Designing a minibinder for the groove of a Schistosoma Bcl-2 protein

The target is a Bcl-2 homology region 1-3 domain-containing protein from Schistosoma. Proteins of the Bcl-2 family help control cell death, typically by holding a partner's helix in a surface groove. Such a site sets a mixed chemical problem. Its floor is greasy and lined with aromatic rings, so a binder must bury nonpolar side chains of the right size and shape. Its rim carries both acidic and basic residues, so charges have to be placed with care. The binder here is an 81-residue minibinder that meets the groove mainly through its first and third helices.

Target sequence: MSNTADFRLQTSTLCHSFLLASANKQDTDYLTDLLDNTNIDLTCVPNGQEIIHSLLQLVGDFNQRFSQTHEIEPVAQSLGIDSDKPVDKTALEIFYLEILNGLFEKLNWGRIVAMFAFLRILVLRLSKHGHSDAIQMLIKTTSQYSDEKLKNWINLHDGWVSSLLNSFFV

Starting binder: MKKKKIKKKGKDFREFTRLLAEIIDLLIEAKKNKDSEKIAEKLMKEAEEKIEKLKKYIEENGNEGYSIIYYFFKEIFKALL

Co-folded model of the target and the binder:
């Protein structure tokens, strides 16, 4: 139990917990209803609470600055997610994976935090229009990508907790 | 065709994001080397060259979404430093 949750489940749990903790009250109600069935158990992630706190600090300041100075609408429109019309999930997944491939040509903790920040903005935008299937798809895609492409690097750098807190700021 | 357009747009997102992440890494490294004027200037010059590449890429594709993605990721890396 303590060390048996696989990396994909750990990453998915981190995504869910981060999205719920970082949402505004109105977005939280929708995301809680959407994510309630996932049985989020952060205790399956070693040091999960510390990881979430670190992510909230780093991303929270960014989202406040970005919301005050810039609009996400052109990005959302370019990805095809900023309307009540059904989302082309196949196209969105391709675009998201390609953005991740570009982001992670090199690996560092800052780029990993950027992935969470970008995921958050996309999920909040999708939630505005009720695109629950696309939200679930993005969370699944993120955990799968992390398991396939980021796991070895993260494990080499002492896993999620101490590397995120200490290495990033050093 | 629709599939061809999606693949091309995806490859454009990938290249755009790759260049953006490189620019931010260079800006971060230049700040770390602020005490070495020679090293910091070389890093800033390399970043400026990549910024010009990114600007040309945006101009050729004519997509404001790429400009906003550029600024979005720039702000993320700036805030995380």
């Amino acid at each position: 139990m303590s060390n048996t949750a696989d990396f994909r489940l750990q990453t998915s749990t981190l995504c869910h917990s981060f999205l719920l903790a970082s949402a505004n009250k109105q977005d939280t109600d929708y995301l809680t209803d959407l994510l309630d069935n996932t049985n989020i158990d952060l205790t399956c992630v070693p040091n999960g609470q510390e990881i979430i706190h670190s992510l909230l600090q780093l991303v929270g300041d960014f989202n406040q600055r970005f919301s005050q100075t810039h609009e996400i609408e052109p990005v959302a429109q370019s990805l095809g997610i900023d309307s009540d019309k059904p989302v082309d999930k196949t196209a969105l997944e391709i675009f998201y994976l390609e953005i991740l491939n570009g982001l992670f040509e090199k690996l560092n903790w800052g780029r990993i935090v950027a992935m969470f920040a970008f995921l958050r903005i996309l999920v909040l935008r999708l939630s505005k229009h009720g695109h629950s299937d696309a939200i679930q798809m993005l969370i699944k895609t993120t955990s799968q990508y992390s398991d396939e492409k980021l796991k070895n690097w993260i494990n080499l750098h002492d896993g999620w907790v101490s590397s995120l807190l200490n290495s990033f700021f050093v | 065709m629709k599939k061809k357009k999606i693949k091309k747009k995806g490859k454009d997102f990938r290249e755009f994001t790759r260049l953006l992440a490189e620019i931010i890494d260079l800006l971060i490294e230049a700040k770390k080397n602020k005490d070495s004027e020679k090293i910091a200037e070389k890093l800033m010059k390399e970043a400026e060259e990549k910024i010009e590449k990114l600007k040309k890429y945006i101009e050729e594709n004519g997509n404001e979404g790429y400009s906003i993605i550029y600024y979005f990721f720039k702000e993320i890396f700036k805030a995380l430093l």

All the structures and outcomes described here were computed by a prediction model, and none has been tested at the bench. Changes were made in pairs to the baseline, the best design so far, which was replaced only when a mutant was predicted to be better. At the start, the binder's I6, K9, F13, R14, T17, R18, A21 and D25 lined one side of the interface from helix 1. Helix 3 supplied I68, I69, Y71, F72, F73, E75, I76, F77, A79 and L80.

The first mutant was K9S/E22W, both changes on helix 1, and it was a much poorer predicted binder. In the baseline, K9 hydrogen-bonded to the backbone of the target's S78 and lay against S78 and F95, while E22 sat near the target's E105, an acid beside an acid. The model could not place the mutant with confidence, so no new contacts can be read. Serine is probably too short to replace lysine's reach, but the share owed to each change is unknown.

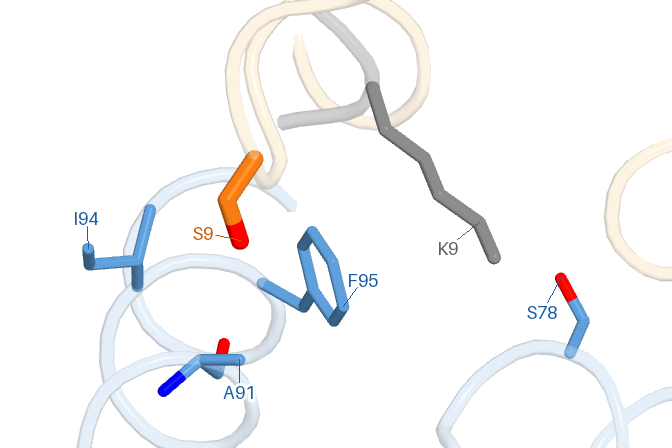
Close-up of K9S laid onto the earlier design's pose, with the old side chain gray, the new one orange, and the target's S78, A91, I94 and F95 blue. These views use one predicted model apiece and draw its polar contacts as dashes; the description keeps to bonds found in a majority of the models.

Next came I6F/R18K, also on helix 1. By the model, this mutant was much less likely to bind. I6 had nestled among the target's A91, I94 and F95, and R18 had formed a salt bridge with E105 while also touching G102. The mutant's placement was again uncertain. Phenylalanine is bulkier than isoleucine and may not fit the same space, though lysine's part in the result cannot be separated.

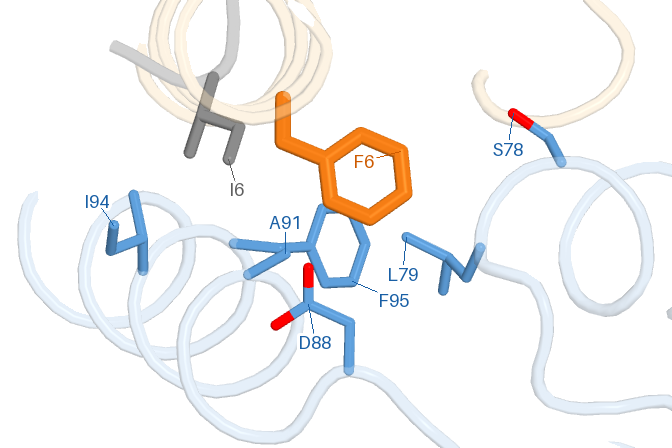
Close-up of I6F, with the target's S78, L79, D88, A91, I94 and F95.

F73W/L80F enlarged two nonpolar side chains on helix 3, and predicted affinity was much lower. F73 had rested on the target's A114 and F118, and L80 on L58, V113 and F168. The prediction offered no reliable arrangement for the replacements. Both are larger than what they replaced, so crowding is a reasonable suspicion.

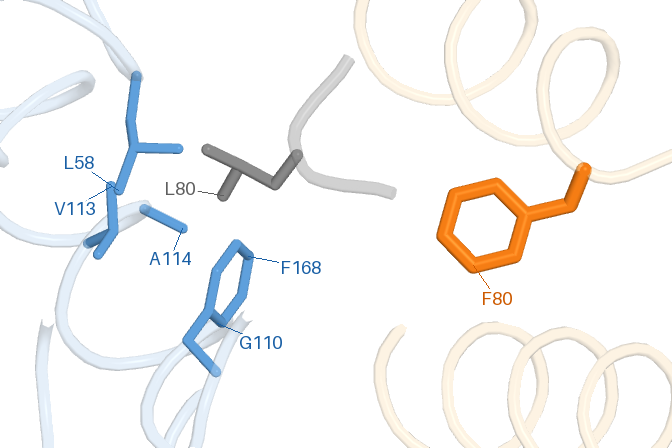
Close-up of L80F laid onto the earlier design's pose, with the target's L58, G110, V113, A114 and F168.

In F13T/F73Y, one change fell on each helix. The result was a much poorer predicted binder. F13 had packed against the target's L79, F95 and I99, whereas T13 touched only E98. Y73 kept F118, lost A114 and gained I99. The whole binder shifted, and I6 gave up its contacts with A91, I94 and F95, even as Y71 reached V75 and F72 reached the target's I72 and L122. Losing a large aromatic at position 13 probably hurt, but the tyrosine may have contributed too.

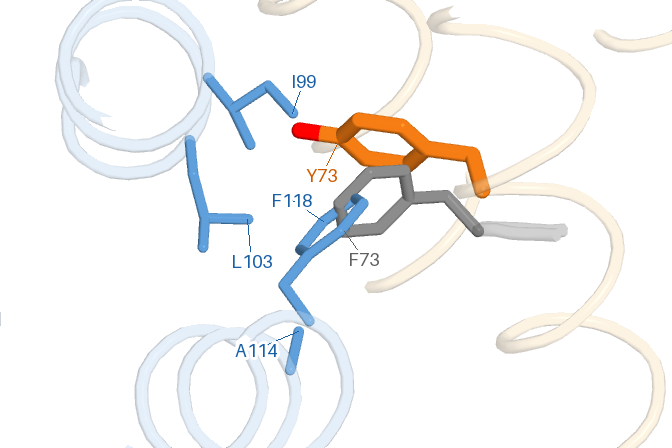
Close-up of F73Y, with the target's I99, L103, A114 and F118.

With I69V/F77W, both on helix 3, predicted affinity was again much lower. I69 had touched the target's V75, but V69 turned up against F118 instead. F77 had sat on G110, and W77 held no lasting contact. E75 gained a salt bridge with the target's R65 and E64 met P74, but I6 lost I94 and F95. The larger indole may simply not fit where the phenyl ring did.

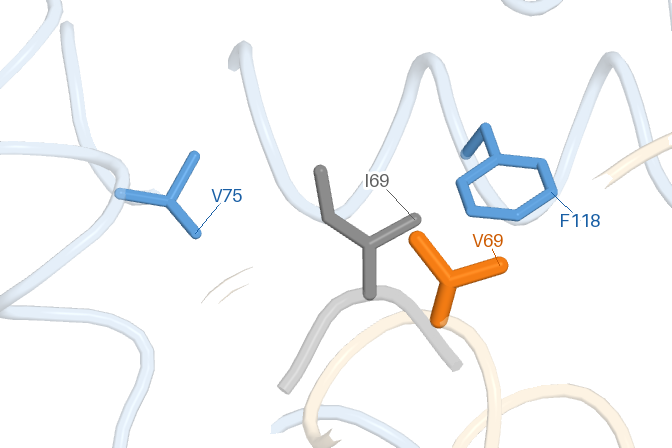
Close-up of I69V, with the target's V75 and F118.

E22K/K32M changed two charged residues of helix 1, and the mutant was much less likely to bind, by the model. On paper, E22K looks helpful, since it puts a positive charge near the target's E105 in place of a negative one. K32 had only grazed V170. With no dependable pose for the mutant, the contacts do not explain the result. The target's R111 also lies nearby, so a lysine there might face repulsion as well as attraction.

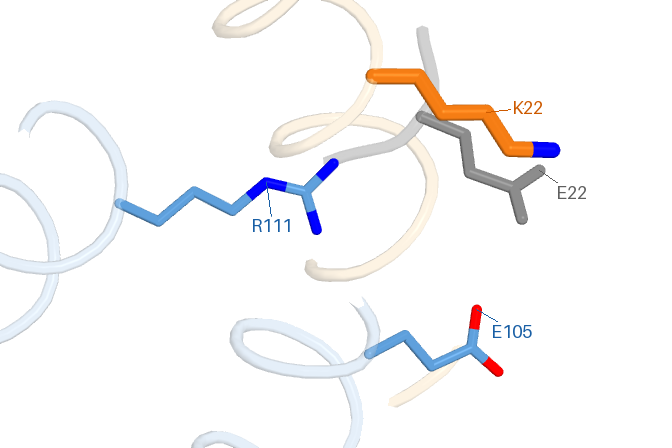
Close-up of E22K, with the target's E105 and R111.

F77Y/A79G, on helix 3, was a much poorer predicted binder than the baseline, which was still the starting design. Y77 kept the contact with the target's G110 and added R111, while G79 lost A79's packing on F62 and only brushed R65. L80 gained F169, but I6 let go of I94 and F95, and K9 of F95. Glycine removes a small nonpolar contact and tends to loosen a helix, which may have outweighed the tyrosine's gain.

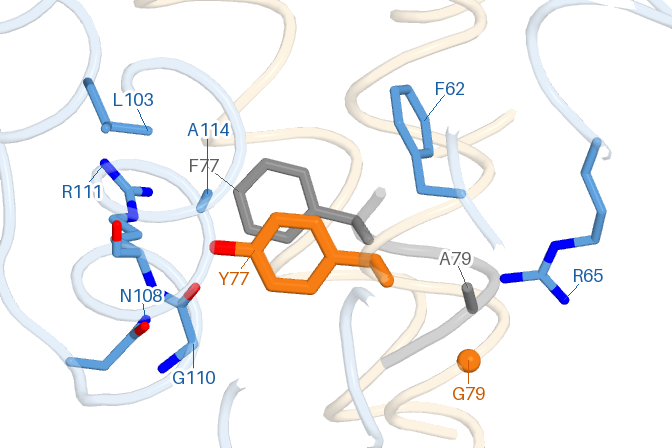
Close-up of F77Y and A79G, with the target's F62, R65, L103, N108, G110, R111 and A114.

I69A/F73L trimmed two helix 3 side chains, and predicted affinity was much lower. A69 no longer reached the target's V75 and only skimmed I99 and F118, while L73 kept no lasting contact in place of F73's packing on A114 and F118. The pose moved: R14 formed a salt bridge with E105, and I24 touched A114, but I6 lost I94 and F95. The likely cause is lost nonpolar surface, including an aromatic ring at position 73.

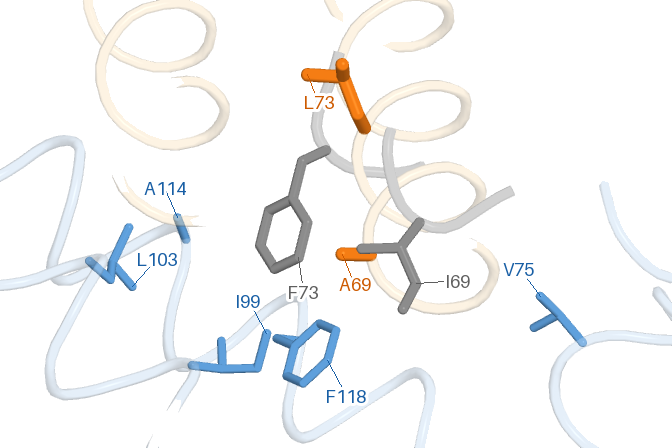
Close-up of F73L and I69A, with the target's V75, I99, L103, A114 and F118.

R14T/D25L, on helix 1, took away two charges. By the model, it was much less likely to bind. R14 had made a salt bridge with the target's E98 and packed on E98 and N101; D25 had made one with R111 and a hydrogen bond to N108. No trustworthy pose emerged for the mutant. Neither threonine nor leucine can form a salt bridge, so the target's charges were probably left without their partners.

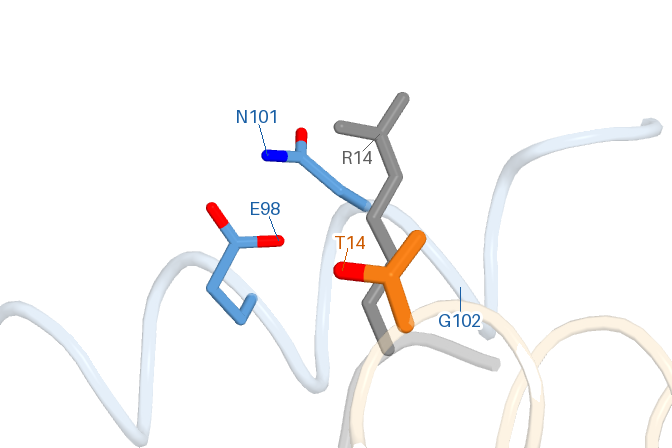
Close-up of R14T laid onto the earlier design's pose, with the target's E98, N101 and G102.

E22S/I76Q paired a change on helix 1 with one on helix 3, and it was a much poorer predicted binder. E22S removed the negative charge near the target's E105. I76 had been buried against F62, A114 and A117. The model was unsure where the mutant would sit. Glutamine's polar amide is a poor match for that nonpolar pocket, which may account for much of the loss.

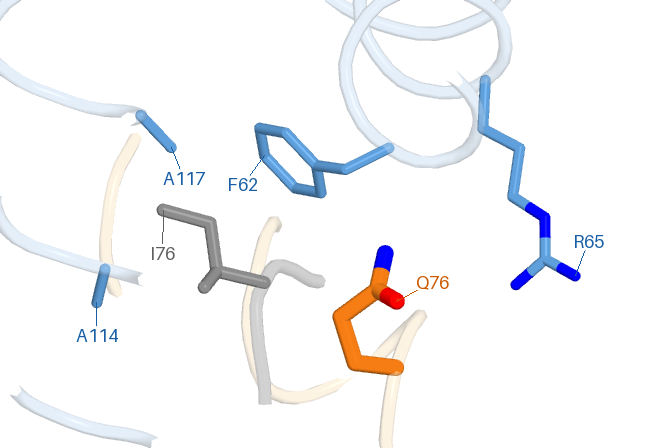
Close-up of I76Q laid onto the earlier design's pose, with the target's F62, R65, A114 and A117.

A21M/I76L also changed one residue on each of those helices. It was a better predicted binder, by a clear margin, and became the new baseline. M21 kept A21's packing on the target's L103 and R111 but not the hydrogen bond from its backbone to R111, and D25 lost its hydrogen bond to N108. L76 touched the same F62, A114 and A117 as isoleucine had. Methionine's larger nonpolar side chain may bury more surface, but the contact lists alone do not show why the pair gained, or which change mattered more.

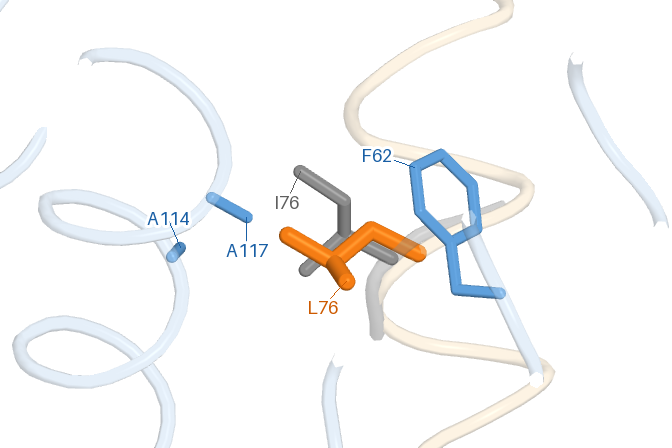
Close-up of I76L, with the target's F62, A114 and A117.

On this new baseline, T17G/R18K altered neighbors on helix 1, and predicted affinity was much lower. T17 had packed on the target's G102 and L103, and R18 had held its salt bridge with E105. The mutant could not be placed securely. Glycine has no side chain to pack with. R18K had now been tried with two different partners, and neither mutant did well, although lysine keeps the positive charge.

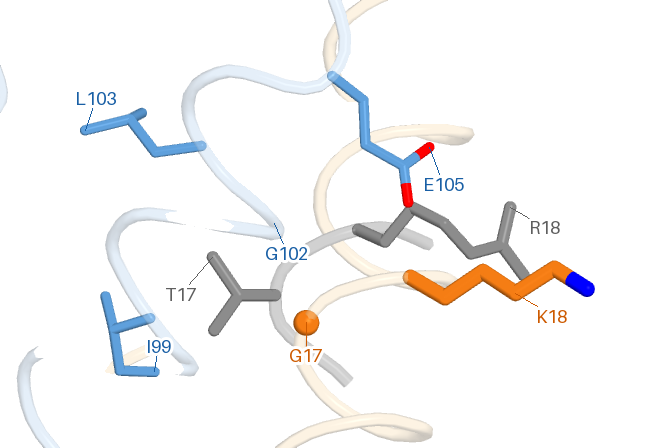
Close-up of R18K and T17G, with the target's I99, G102, L103 and E105.

G10K/F72W added bulk on both helices, and the mutant was much less likely to bind, by the model. G10 had just brushed the target's I94, F95 and E98. F72 had been enclosed by F62, F66, A117, F118 and I121. The predicted pose was not dependable. A pocket filled by phenylalanine may have no room for tryptophan's larger ring, but the long, charged lysine could equally be to blame.

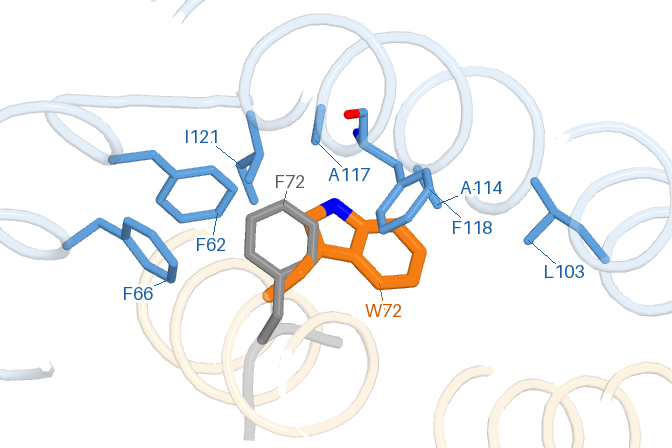
Close-up of F72W, with the target's F62, F66, L103, A114, A117, F118 and I121.

T17A/A79D was a much poorer predicted binder. A17 kept the target's G102, gained I99 and lost L103. D79 formed a salt bridge with R65, where A79 had only grazed F62 and R65. I69 reached F95, while I6 lost F95 and K9 lost both F95 and its hydrogen bond to the S78 backbone. One new salt bridge evidently did not rescue the mutant; placing a charge beside the nonpolar F62 may have been costly.

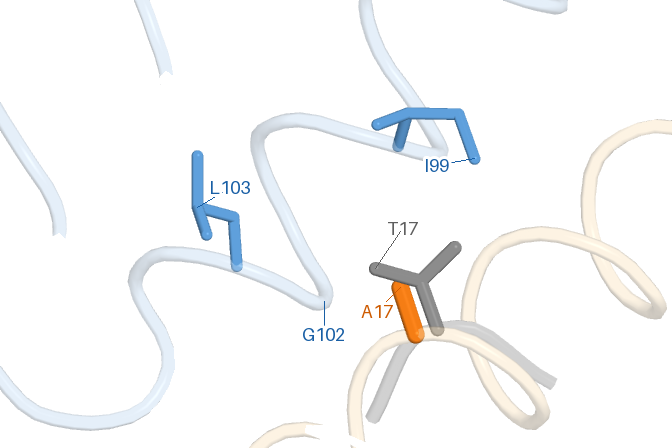
Close-up of T17A, with the target's I99, G102 and L103.

N63D/E64P changed the loop just before helix 3 and the start of that helix. The mutant was a better predicted binder, again clearly so, and became the baseline. D63 only grazed the target's S78, but P64 packed on P74 and V75, where E64 had barely met P74. Y71 and E75 both reached F66, and E75 hydrogen-bonded to H70. The contacts lost by I6 and K9 were the same as in the previous mutant, so those losses alone need not ruin a design. Nonpolar proline probably suits P74 and V75 better than a charged glutamate.

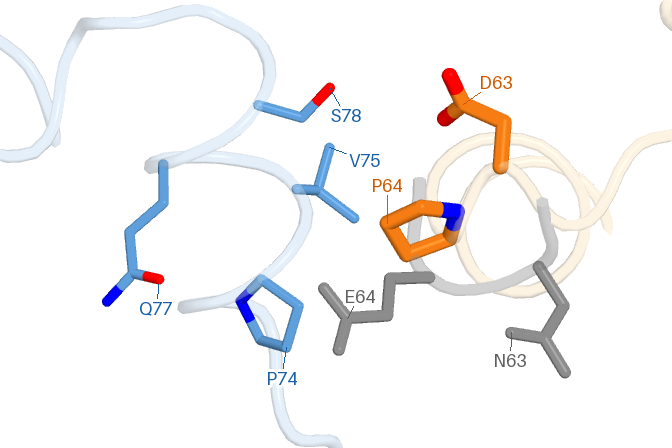
Close-up of E64P and N63D, with the target's P74, V75, Q77 and S78.

D63S/E75D then changed that loop residue again, along with an acid on helix 3, and predicted affinity was much lower. D63 had little contact to lose, whereas E75 packed on the target's F62, F66 and H70 and hydrogen-bonded to H70. No firm pose was found for the mutant. Aspartate keeps the charge but is shorter, so it may fall short of those partners.

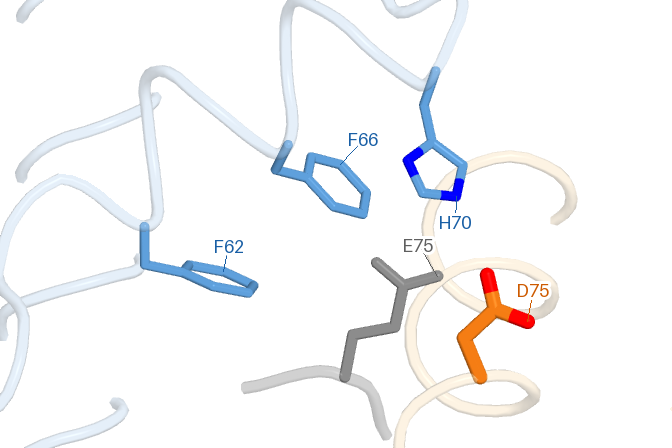
Close-up of E75D laid onto the earlier design's pose, with the target's F62, F66 and H70.

The best design was therefore the starting binder with A21M, I76L, N63D and E64P, and it was a far better predicted binder than the start.

Final binder: MKKKKIKKKGKDFREFTRLLMEIIDLLIEAKKNKDSEKIAEKLMKEAEEKIEKLKKYIEENGDPGYSIIYYFFKELFKALL

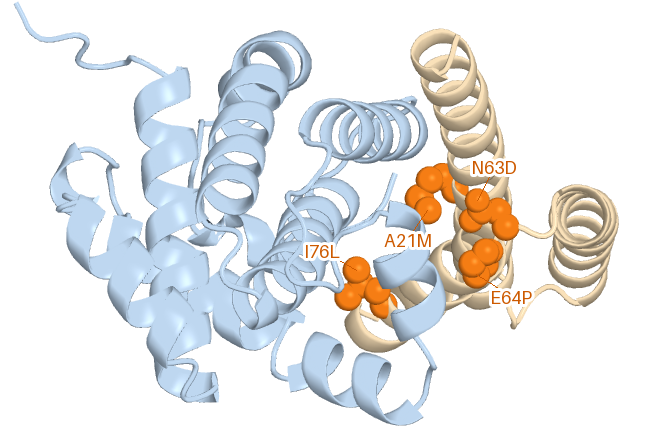
The whole final complex, with the target pale blue, the binder pale orange, and the side chains that differ from the start shown as orange spheres.

Taken together, the predictions favor a binder that fills this groove with nonpolar side chains of the right size. On helix 3, F72, F73 and F77 carry much of the interface, and no replacement tried at any of them was in a successful mutant. At position 76, leucine was in a better design and polar glutamine in a poorer one. Isoleucine at 69, leucine at 80 and a small alanine at 79 also look worth keeping, as do I6 and F13 on helix 1. A nonpolar residue at 64, facing P74 and V75, appears to help.

Around the rim, the predictions favor arginine at 14 and 18, facing the target's E98 and E105, aspartate at 25 near K106 and R111, and glutamate at 75 beside H70. Methionine at 21 and threonine at 17 suit the stretch around G102 and L103. E22 remains a puzzle: it sits near an acid, yet no mutant that replaced it did better.

What to avoid, on this evidence, is oversized rings in filled pockets, polar groups on the greasy floor, and the loss of paired charges. Because every mutant carried two changes, these are leanings for each position and not proofs.